Mutating a nanobody against a Clostridium Imm8 family immunity protein

The surface this nanobody covered on the Imm8 family immunity protein from Clostridium was made up of a few strands, an adjoining loop and short helical stretches near the C-terminus. It mixed acidic side chains with aromatic and other nonpolar ones. Nobody measured binding here: every structure and outcome came from a computational prediction.

Target sequence: MMIKTFVKMMEEWGEDVDDFYVSYEVGIGPSEIKGAFEAFYLDIISPKRLERVLLNGGIIIPRGYMITSDFNVKEIENQINKIIKRCETKDLDDTYHNISKFLRWEEDSI

Starting nanobody: QVQLVESGGGLVQAEGSLRLSCLVSGDVSLLAAMGWYRQAPGKQREFVARISIGGSLTYADSVRGRFTISKDNSKKTLYLQMGSLQPEDTAVYYCRLNWERSYWGQGTQVTVSS

In silico complex, binder last:
């Protein structure tokens, strides 16, 4: 299992470098089937931005979030690779269900 | 290159049925993950149903038990059988295919009247 695509869907930046909210679509699929992937969604949010979101009210259940003060695409990709490795099983569907506990699978209703 | 063409939409009365088709053309494997999405006016596009790479079927809670996704590999066609249709199912329905990148069809309108 590996990253097949890594596409920025949206980004919002404040005036400070530590004020951001960036969304990705991540394609994850079996290494032996070159073109095949399933899409997962990931939000990268700074603590500064998250604080403002929470002050506007409500509860966030943070599936598919990475919270970090320093936006670093290489470290984000490394974390995704660690999730894939941790979640990988012999069964492809089980692997995707395991990954969906950390990233929002495109077929999840919620 | 790769094209997805939806058909089978139209006007139907509540509790009615429709079958949508998505014809896939171009250089793409039948192992691709495929699915249906829909978008009602003023709303975000939402997931309806999908066939995973492993062949597993998944449905949105709002359509489970009423809709059935299937495919015919010999015809390179993805289907959505829609039953017990309600006005809230009114939307443009899009076919999606994931192979090297995401592909989308142009959509087919489904309108459910009361």
């Amino acid at each position: 299992m590996m990253i097949k695509t890594f596409v920025k869907m949206m980004e919002e930046w404040g005036e400070d470098v530590d004020d951001f909210y960036v969304s990705y679509e991540v394609g994850i699929g079996p290494s032996e089937i070159k073109g095949a992937f399933e899409a997962f969604y990931l939000d990268i949010i700074s603590p500064k931005r998250l604080e403002r979101v929470l002050l506007n009210g409500g509860i966030i259940i943070p599936r598919g979030y990475m919270i970090t003060s320093d936006f670093n695409v290489k470290e984000i990709e490394n974390q995704i690779n660690k999730i894939i490795k941790r979640c990988e099983t012999k069964d492809l569907d089980d692997t995707y269900h395991n990954i969906s506990k950390f990233l929002r699978w495109e077929e999840d209703s919620i | 290159q790769v094209q997805l063409v939806e058909s089978g939409g139209g006007l139907v009365q509540a509790e009615g049925s429709l079958r949508l088709s998505c014809l896939v053309s171009g250089d793409v494997s039948l192992l691709a993950a495929m699915g249906w999405y829909r978008q009602a006016p003023g709303k975000q596009r939402e997931f309806v149903a999908r066939i995973s790479i492993g062949g597993s079927l998944t449905y949105a809670d709002s359509v489970r038990g009423r809709f059935t996704i299937s495919k015919d590999n010999s015809k390179k066609t993805l289907y959505l059988q829609m039953g017990s249709l309600q006005p809230e199912d009114t939307a443009v329905y899009y076919c999606r295919l994931n192979w090297e990148r995401s592909y989308w069809g142009q959509g087919t309108q489904v309108t459910v009247s009361s």

Numbering runs sequentially along each chain and follows no antibody scheme. Each round was built on, and compared with, the best design up to that point, which I'll call the current lead.

Round 1 was R101D in CDR3, where the binder's Arg101 only grazed target Phe37. The predicted effect was a wash, so the starting design stayed. Asp101 grazed the same ring, and the tolerance of a full charge reversal suggested that this position contributed little directly.

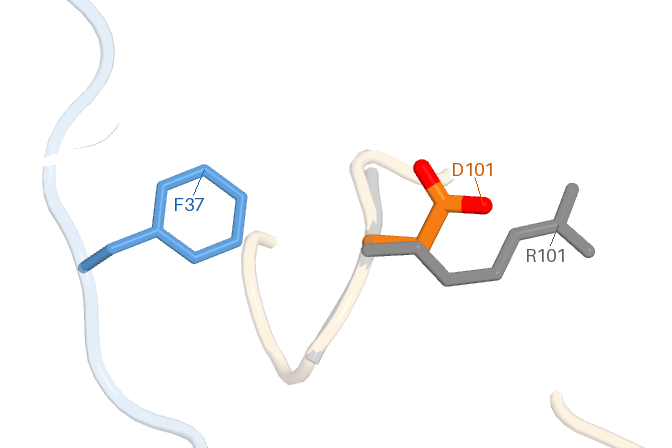
R101D near target Phe37, with the old side chain gray, the new one orange and target residues blue, as in all the close-ups. Dashes in these pictures mark polar contacts in a single prediction; the description keeps to bonds found in a majority of the models.

Round 2 combined L31G in CDR1 with R101Q. The binder's Leu31 had rested against target Ile33, and Arg101 had brushed Phe37. The pair raised predicted affinity and became the current lead. Gly31 made no steady contact and Gln101 still only brushed Phe37, so the contacts did not explain the gain, and neither mutation could be credited alone.

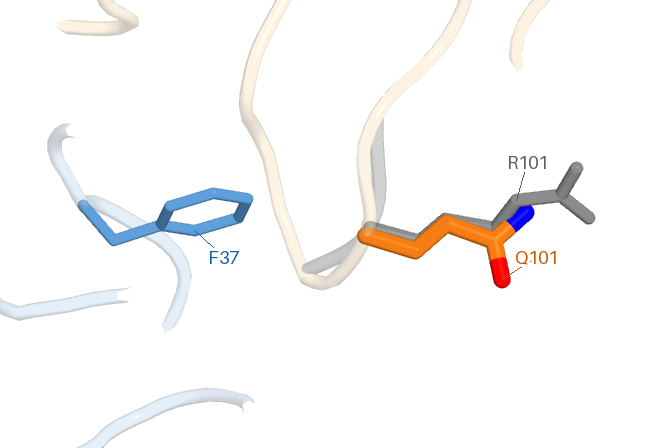
R101Q beside target Phe37.

Round 3 tried R50Y in CDR2. The binder's Arg50 formed salt bridges with target Glu38, Glu106 and Glu107. This variant was expected to lose affinity and was dropped. Tyr50 hydrogen bonded to Glu38 and lay against Glu107, but a neutral ring probably could not replace a positive charge among clustered carboxylates.

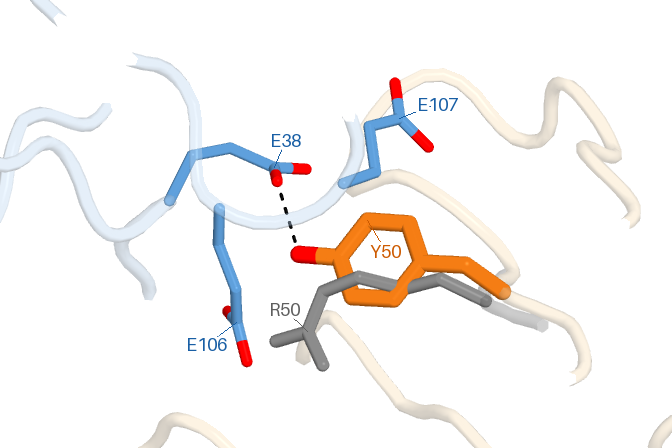
R50Y among target Glu38, Glu106 and Glu107.

Round 4 paired S52D with I53T in CDR2. The binder's Ser52 hydrogen bonded to target Asp93, while Ile53 nestled against Ala36, Phe37, Glu38 and Tyr96, with a backbone hydrogen bond to Glu38. The computed call was far worse, and the pair was discarded. The binder could no longer be placed reliably. An acid beside Asp93 and a smaller, more polar residue on a largely nonpolar patch were both plausible causes.

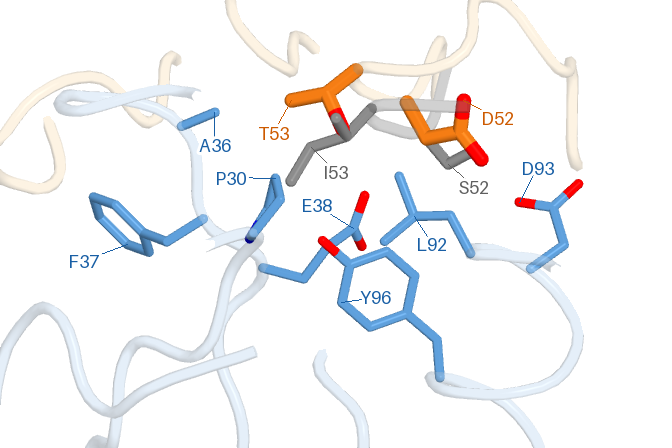
S52D and I53T with target Ala36, Phe37, Glu38, Asp93 and Tyr96.

Round 5 brought S56K in CDR2 and R96H in CDR3. The binder's Ser56 hydrogen bonded to target Asp93, and Arg96 bridged to target Glu25 and Glu106 and hydrogen bonded to Tyr41. The pair was predicted to be detrimental and was not kept. Lys56 merely leaned on Asp93, His96 hardly reached Glu106, and binder Ser102 lost its bond to Glu25. Short, mostly neutral histidine looked the likelier problem, though it was not tested alone.

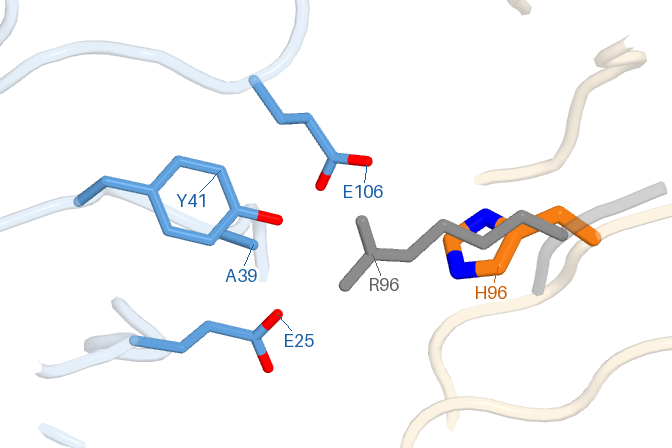
R96H with target Glu25, Tyr41 and Glu106.

Round 6 was N98Y in CDR3, where the binder's Asn98 sat against target Phe37 and hydrogen bonded to Glu106. It came out as a probable impairment, and Asn98 stayed. Tyr98 kept both interactions and also reached Ala39, but binder Phe47, Arg50 and Ile53 lost packing against target Glu107, Glu106 and Tyr96, respectively. The ring may have fitted only by shifting the rest of the interface.

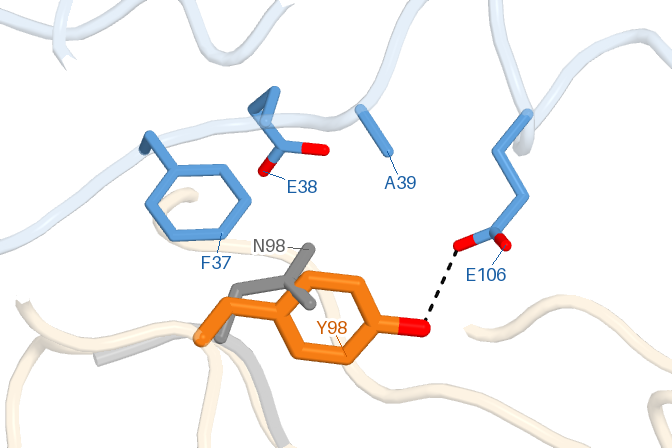
N98Y with target Phe37, Ala39 and Glu106.

Round 7 tested Y59R at the end of CDR2, where the binder's Tyr59 had no lasting target contact. It left predicted affinity about unchanged and was not adopted. Arg59 made no lasting contact either, so the added charge was presumably too far from the target's acids to matter.

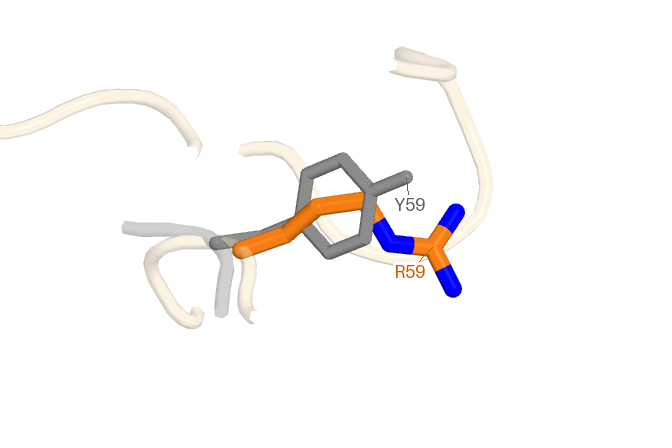
Y59R, with no target residue close enough to be drawn.

Round 8 combined T58S in CDR2 with S102M in CDR3. The binder's Thr58 lay against target Glu107, and Ser102 hydrogen bonded to Glu25. The variant was expected to roughly match the current lead, which stayed in place. Ser58 hydrogen bonded to Glu107 and Met102 covered Glu25 and Phe37, while binder Arg96 lost its bridge to Glu25. Gains and losses may have cancelled.

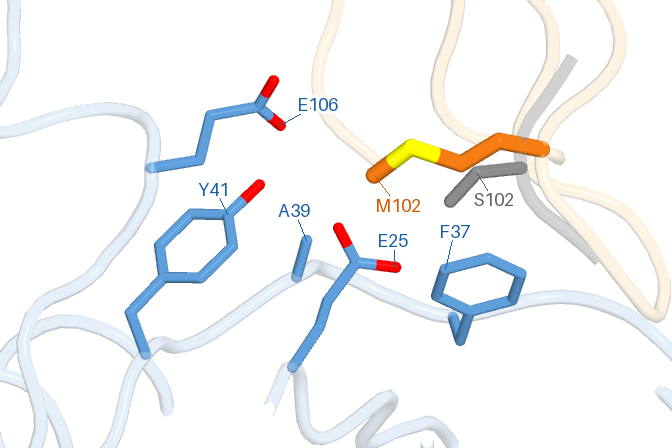
S102M with target Glu25, Phe37 and Ala39.

Round 9 made S102F alone, again replacing the serine bonded to target Glu25. The modelled verdict was better, making this the current lead. Phe102 spread across Glu25, Phe37 and Ala39. Elsewhere, binder Ala32 and Ile53 gained contact with target Ala36 and Pro30, while Arg96 lost its Glu25 bridge and Tyr37 its bond to Glu106. A rigid ring, reaching Ala39 as methionine had not, probably buried enough surface to outweigh those losses.

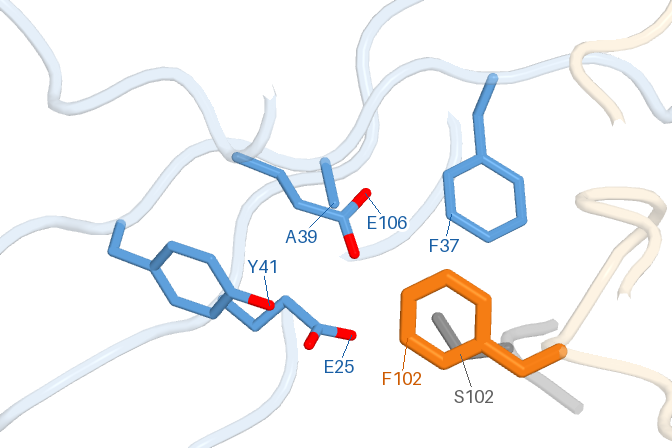
S102F with target Glu25, Phe37 and Ala39.

Round 10 tried G54Y in CDR2, where the binder's Gly54 lightly touched target Leu92 and Asp93. It was predicted to be severely detrimental and was rejected. No dependable binding arrangement emerged. There was probably no room for a ring against that helix, or the turn needed glycine's backbone freedom.

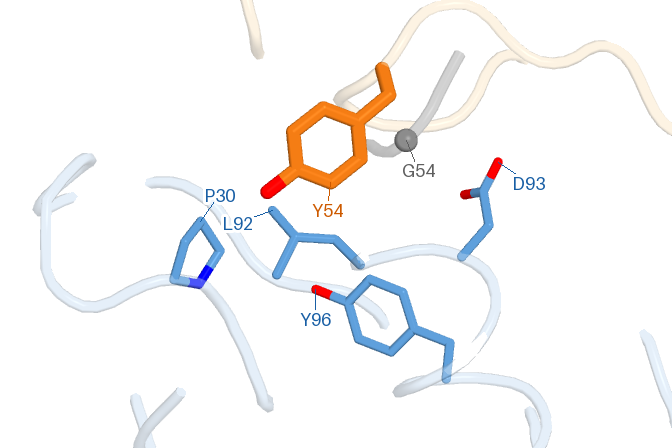
G54Y near target Pro30, Leu92, Asp93 and Tyr96.

Round 11 was E100Q in CDR3. The binder's Glu100 made a backbone-to-backbone hydrogen bond with target Gly35. The prediction was a large impairment, so Glu100 stayed. Gln100 kept that bond, while binder Tyr37 regained its bond to Glu106 and Ser56 lost a backbone bond to Asp93. These small shifts did not explain so large a drop.

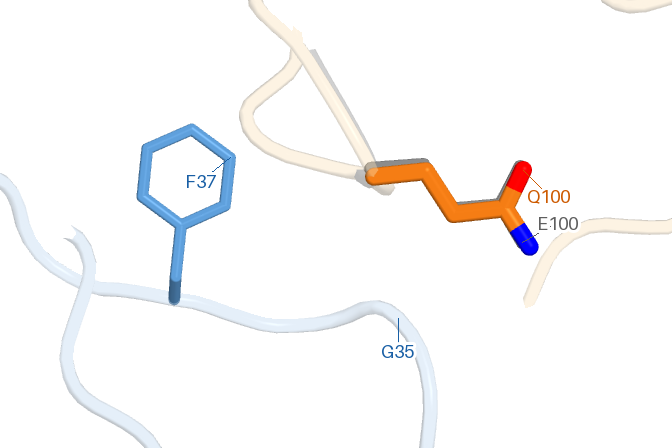
E100Q near target Gly35 and Phe37.

Round 12 introduced A32W in CDR1, where the binder's Ala32 sat against target Ala36. It sharply lowered predicted affinity and was abandoned. The binder had no well-defined position on the target, most likely because an indole could not fit where two alanines had met.

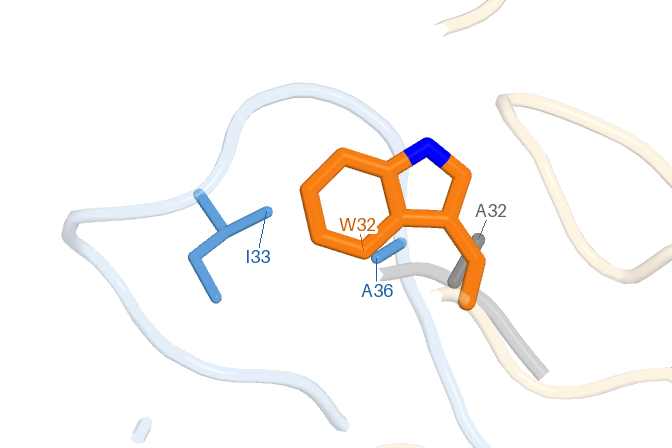
A32W near target Ile33 and Ala36.

Round 13 tested E100D, at the binder glutamate whose backbone bonded to target Gly35. This variant was expected to bind about as well as the current lead and did not replace it. Asp100 kept the backbone bond. Ser56 lost the same bond to Asp93 as with glutamine, so that loss was unlikely to explain round 11. The comparison suggested that negative charge mattered here more than length, although no charged partner was evident.

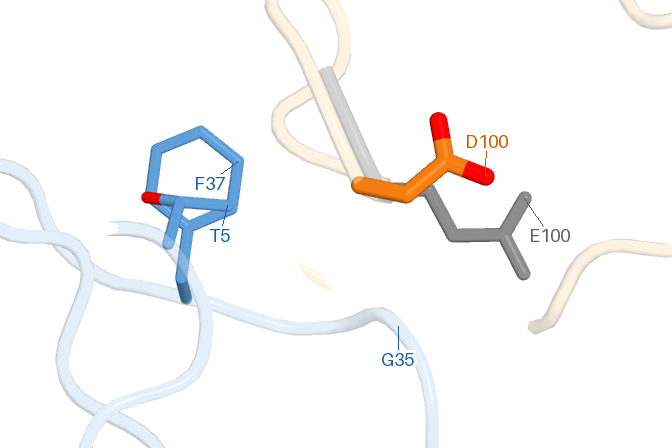
E100D near target Thr5, Gly35 and Phe37.

Round 14 paired A33P in CDR1 with W99Y in CDR3. The binder's Ala33 skimmed target Phe37 and Glu38, and Trp99 lay over Ile33, Gly35 and Ala36. The computed call was better, and both went into the current lead. Pro33 pressed against Phe37, Tyr99 settled on Lys34 and Gly35, and binder Ser29 gained a hydrogen bond to the Lys34 backbone. Proline may have stiffened CDR1, or the smaller ring may have suited the target loop, but the effects were not separated.

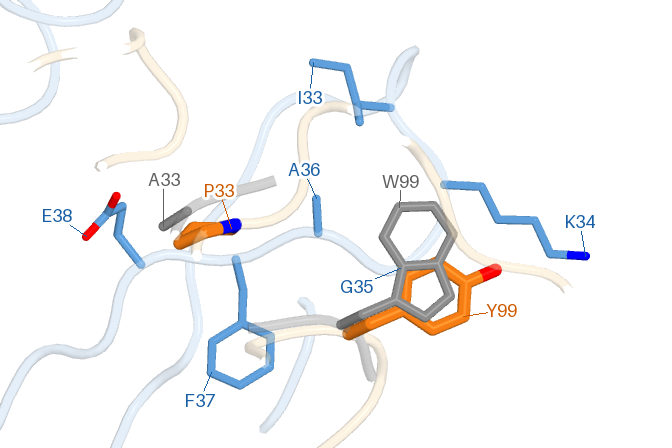
A33P and W99Y along the target stretch from Ile33 to Glu38.

Round 15 made S52R, where the binder's Ser52 by then had only glancing contact with target Glu38 and Asp93. It was predicted to benefit binding and was carried forward. Arg52 formed salt bridges with Asp93 and Glu107 and lay against Trp105, while binder Ile53 traded its packing on target Tyr96 for a backbone hydrogen bond. A long, positive side chain apparently linked acids that serine could not span.

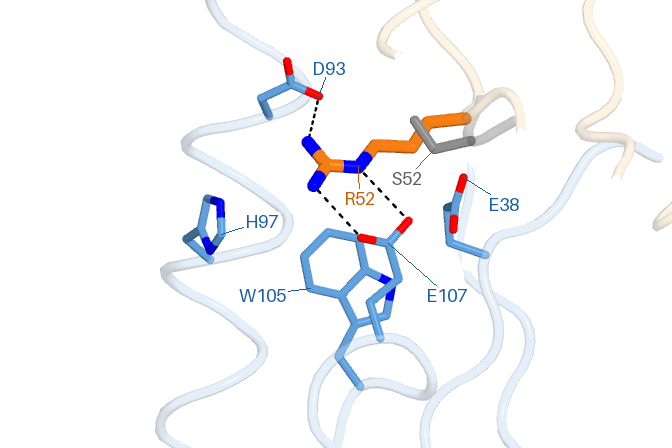
S52R with target Glu38, Asp93, Trp105 and Glu107.

Round 16 tried R50K, with the binder's Arg50 then bridging target Glu38 and Glu107. This was a probable impairment, and arginine was retained. Lys50 kept both bridges and binder Arg96 regained Glu25, but Ser29, Ala32 and Phe47 lost their contacts with target Lys34, Ala36 and Ile110. Charge alone seemed insufficient, perhaps because the broad guanidinium group also set how the binder sat.

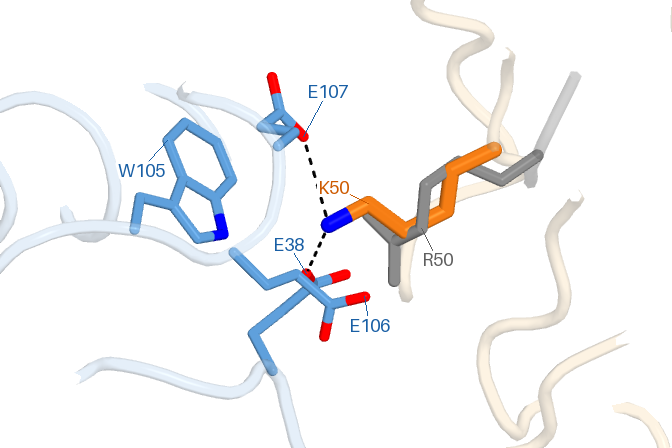
R50K among target Glu38, Glu106 and Glu107.

Round 17 combined R52W with R96H. The binder's Arg52 bridged target Asp93 and Glu107, and Arg96 bridged Glu106. Together they cut predicted affinity steeply, and neither was kept. No trustworthy complex was obtained. Removing two positive charges from an acidic face was a likely cause, possibly compounded by tryptophan's bulk.

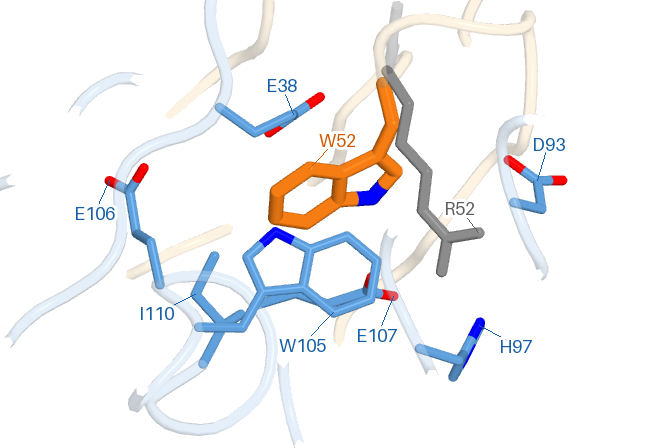
R52W with target Glu38, Asp93, Trp105 and Glu107.

Round 18 was N98I. The binder's Asn98 now lay against target Phe37 and hydrogen bonded to its backbone. The variant was expected to lose affinity and was set aside. Ile98 still touched Phe37 but could not make that bond, and binder Ala32, Ile53 and Thr58 each lost an interaction. Taken with the tyrosine result, this pointed to a site suited to something both small and polar.

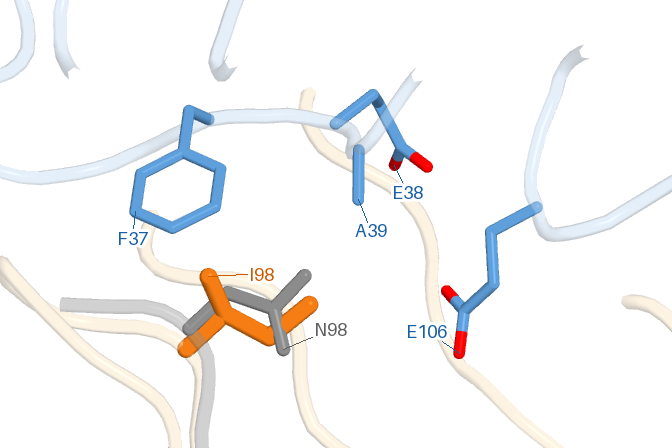
N98I with target Phe37, Glu38, Ala39 and Glu106.

Round 19 paired R50L with Y99W. The binder's Arg50 bridged target Glu38 and Glu107, and Tyr99 rested on Gly35. The modelled verdict was worse, so the current lead stood. Leu50 scarcely reached Glu106, and binder Arg52 picked up Glu38 while losing its Asp93 bridge. Trp99 covered Gly35 and Ala36, and Ser29 lost its bond to Lys34. The other substitutions at position 50 made the missing arginine a good suspect, but tryptophan's share remained unknown.

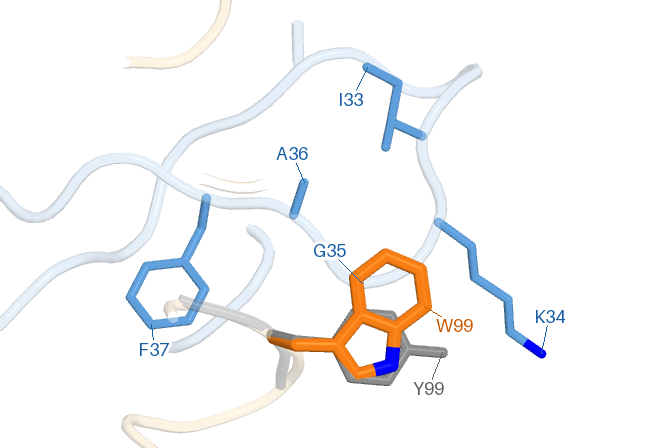
Y99W beside target Lys34, Gly35 and Ala36.

The best design overall came from round 15 and carried L31G, A33P, S52R, W99Y, R101Q and S102F. It was predicted to bind far better than the start, with a well-defined modelled interface.

Final nanobody: QVQLVESGGGLVQAEGSLRLSCLVSGDVSLGAPMGWYRQAPGKQREFVARIRIGGSLTYADSVRGRFTISKDNSKKTLYLQMGSLQPEDTAVYYCRLNYEQFYWGQGTQVTVSS

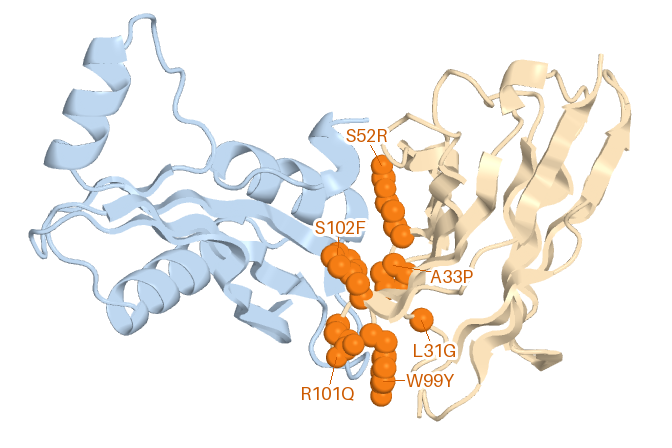
The whole final complex, with the target pale blue, the binder pale orange and side chains that differ from the start as orange spheres.

For this target, the predictions favored arginines that could reach its acids: binder Arg50 for Glu38 and Glu107, Arg52 for Asp93 and Glu107, and probably Arg96 for Glu106. Around target Phe37 they favored nonpolar cover from Phe102 and, less certainly, Ile53, with small, polar Asn98 bonding to the backbone. Along the target loop, the best design had Pro33 and Tyr99, which were supported only as a pair, and an acid was preferred at binder position 100. Binder positions 59 and 101 looked tolerant. The predictions argued against large rings at binder positions 32 and 54, bulkier or greasier residues at 98, neutralizing position 100, and replacing Arg50, even with lysine.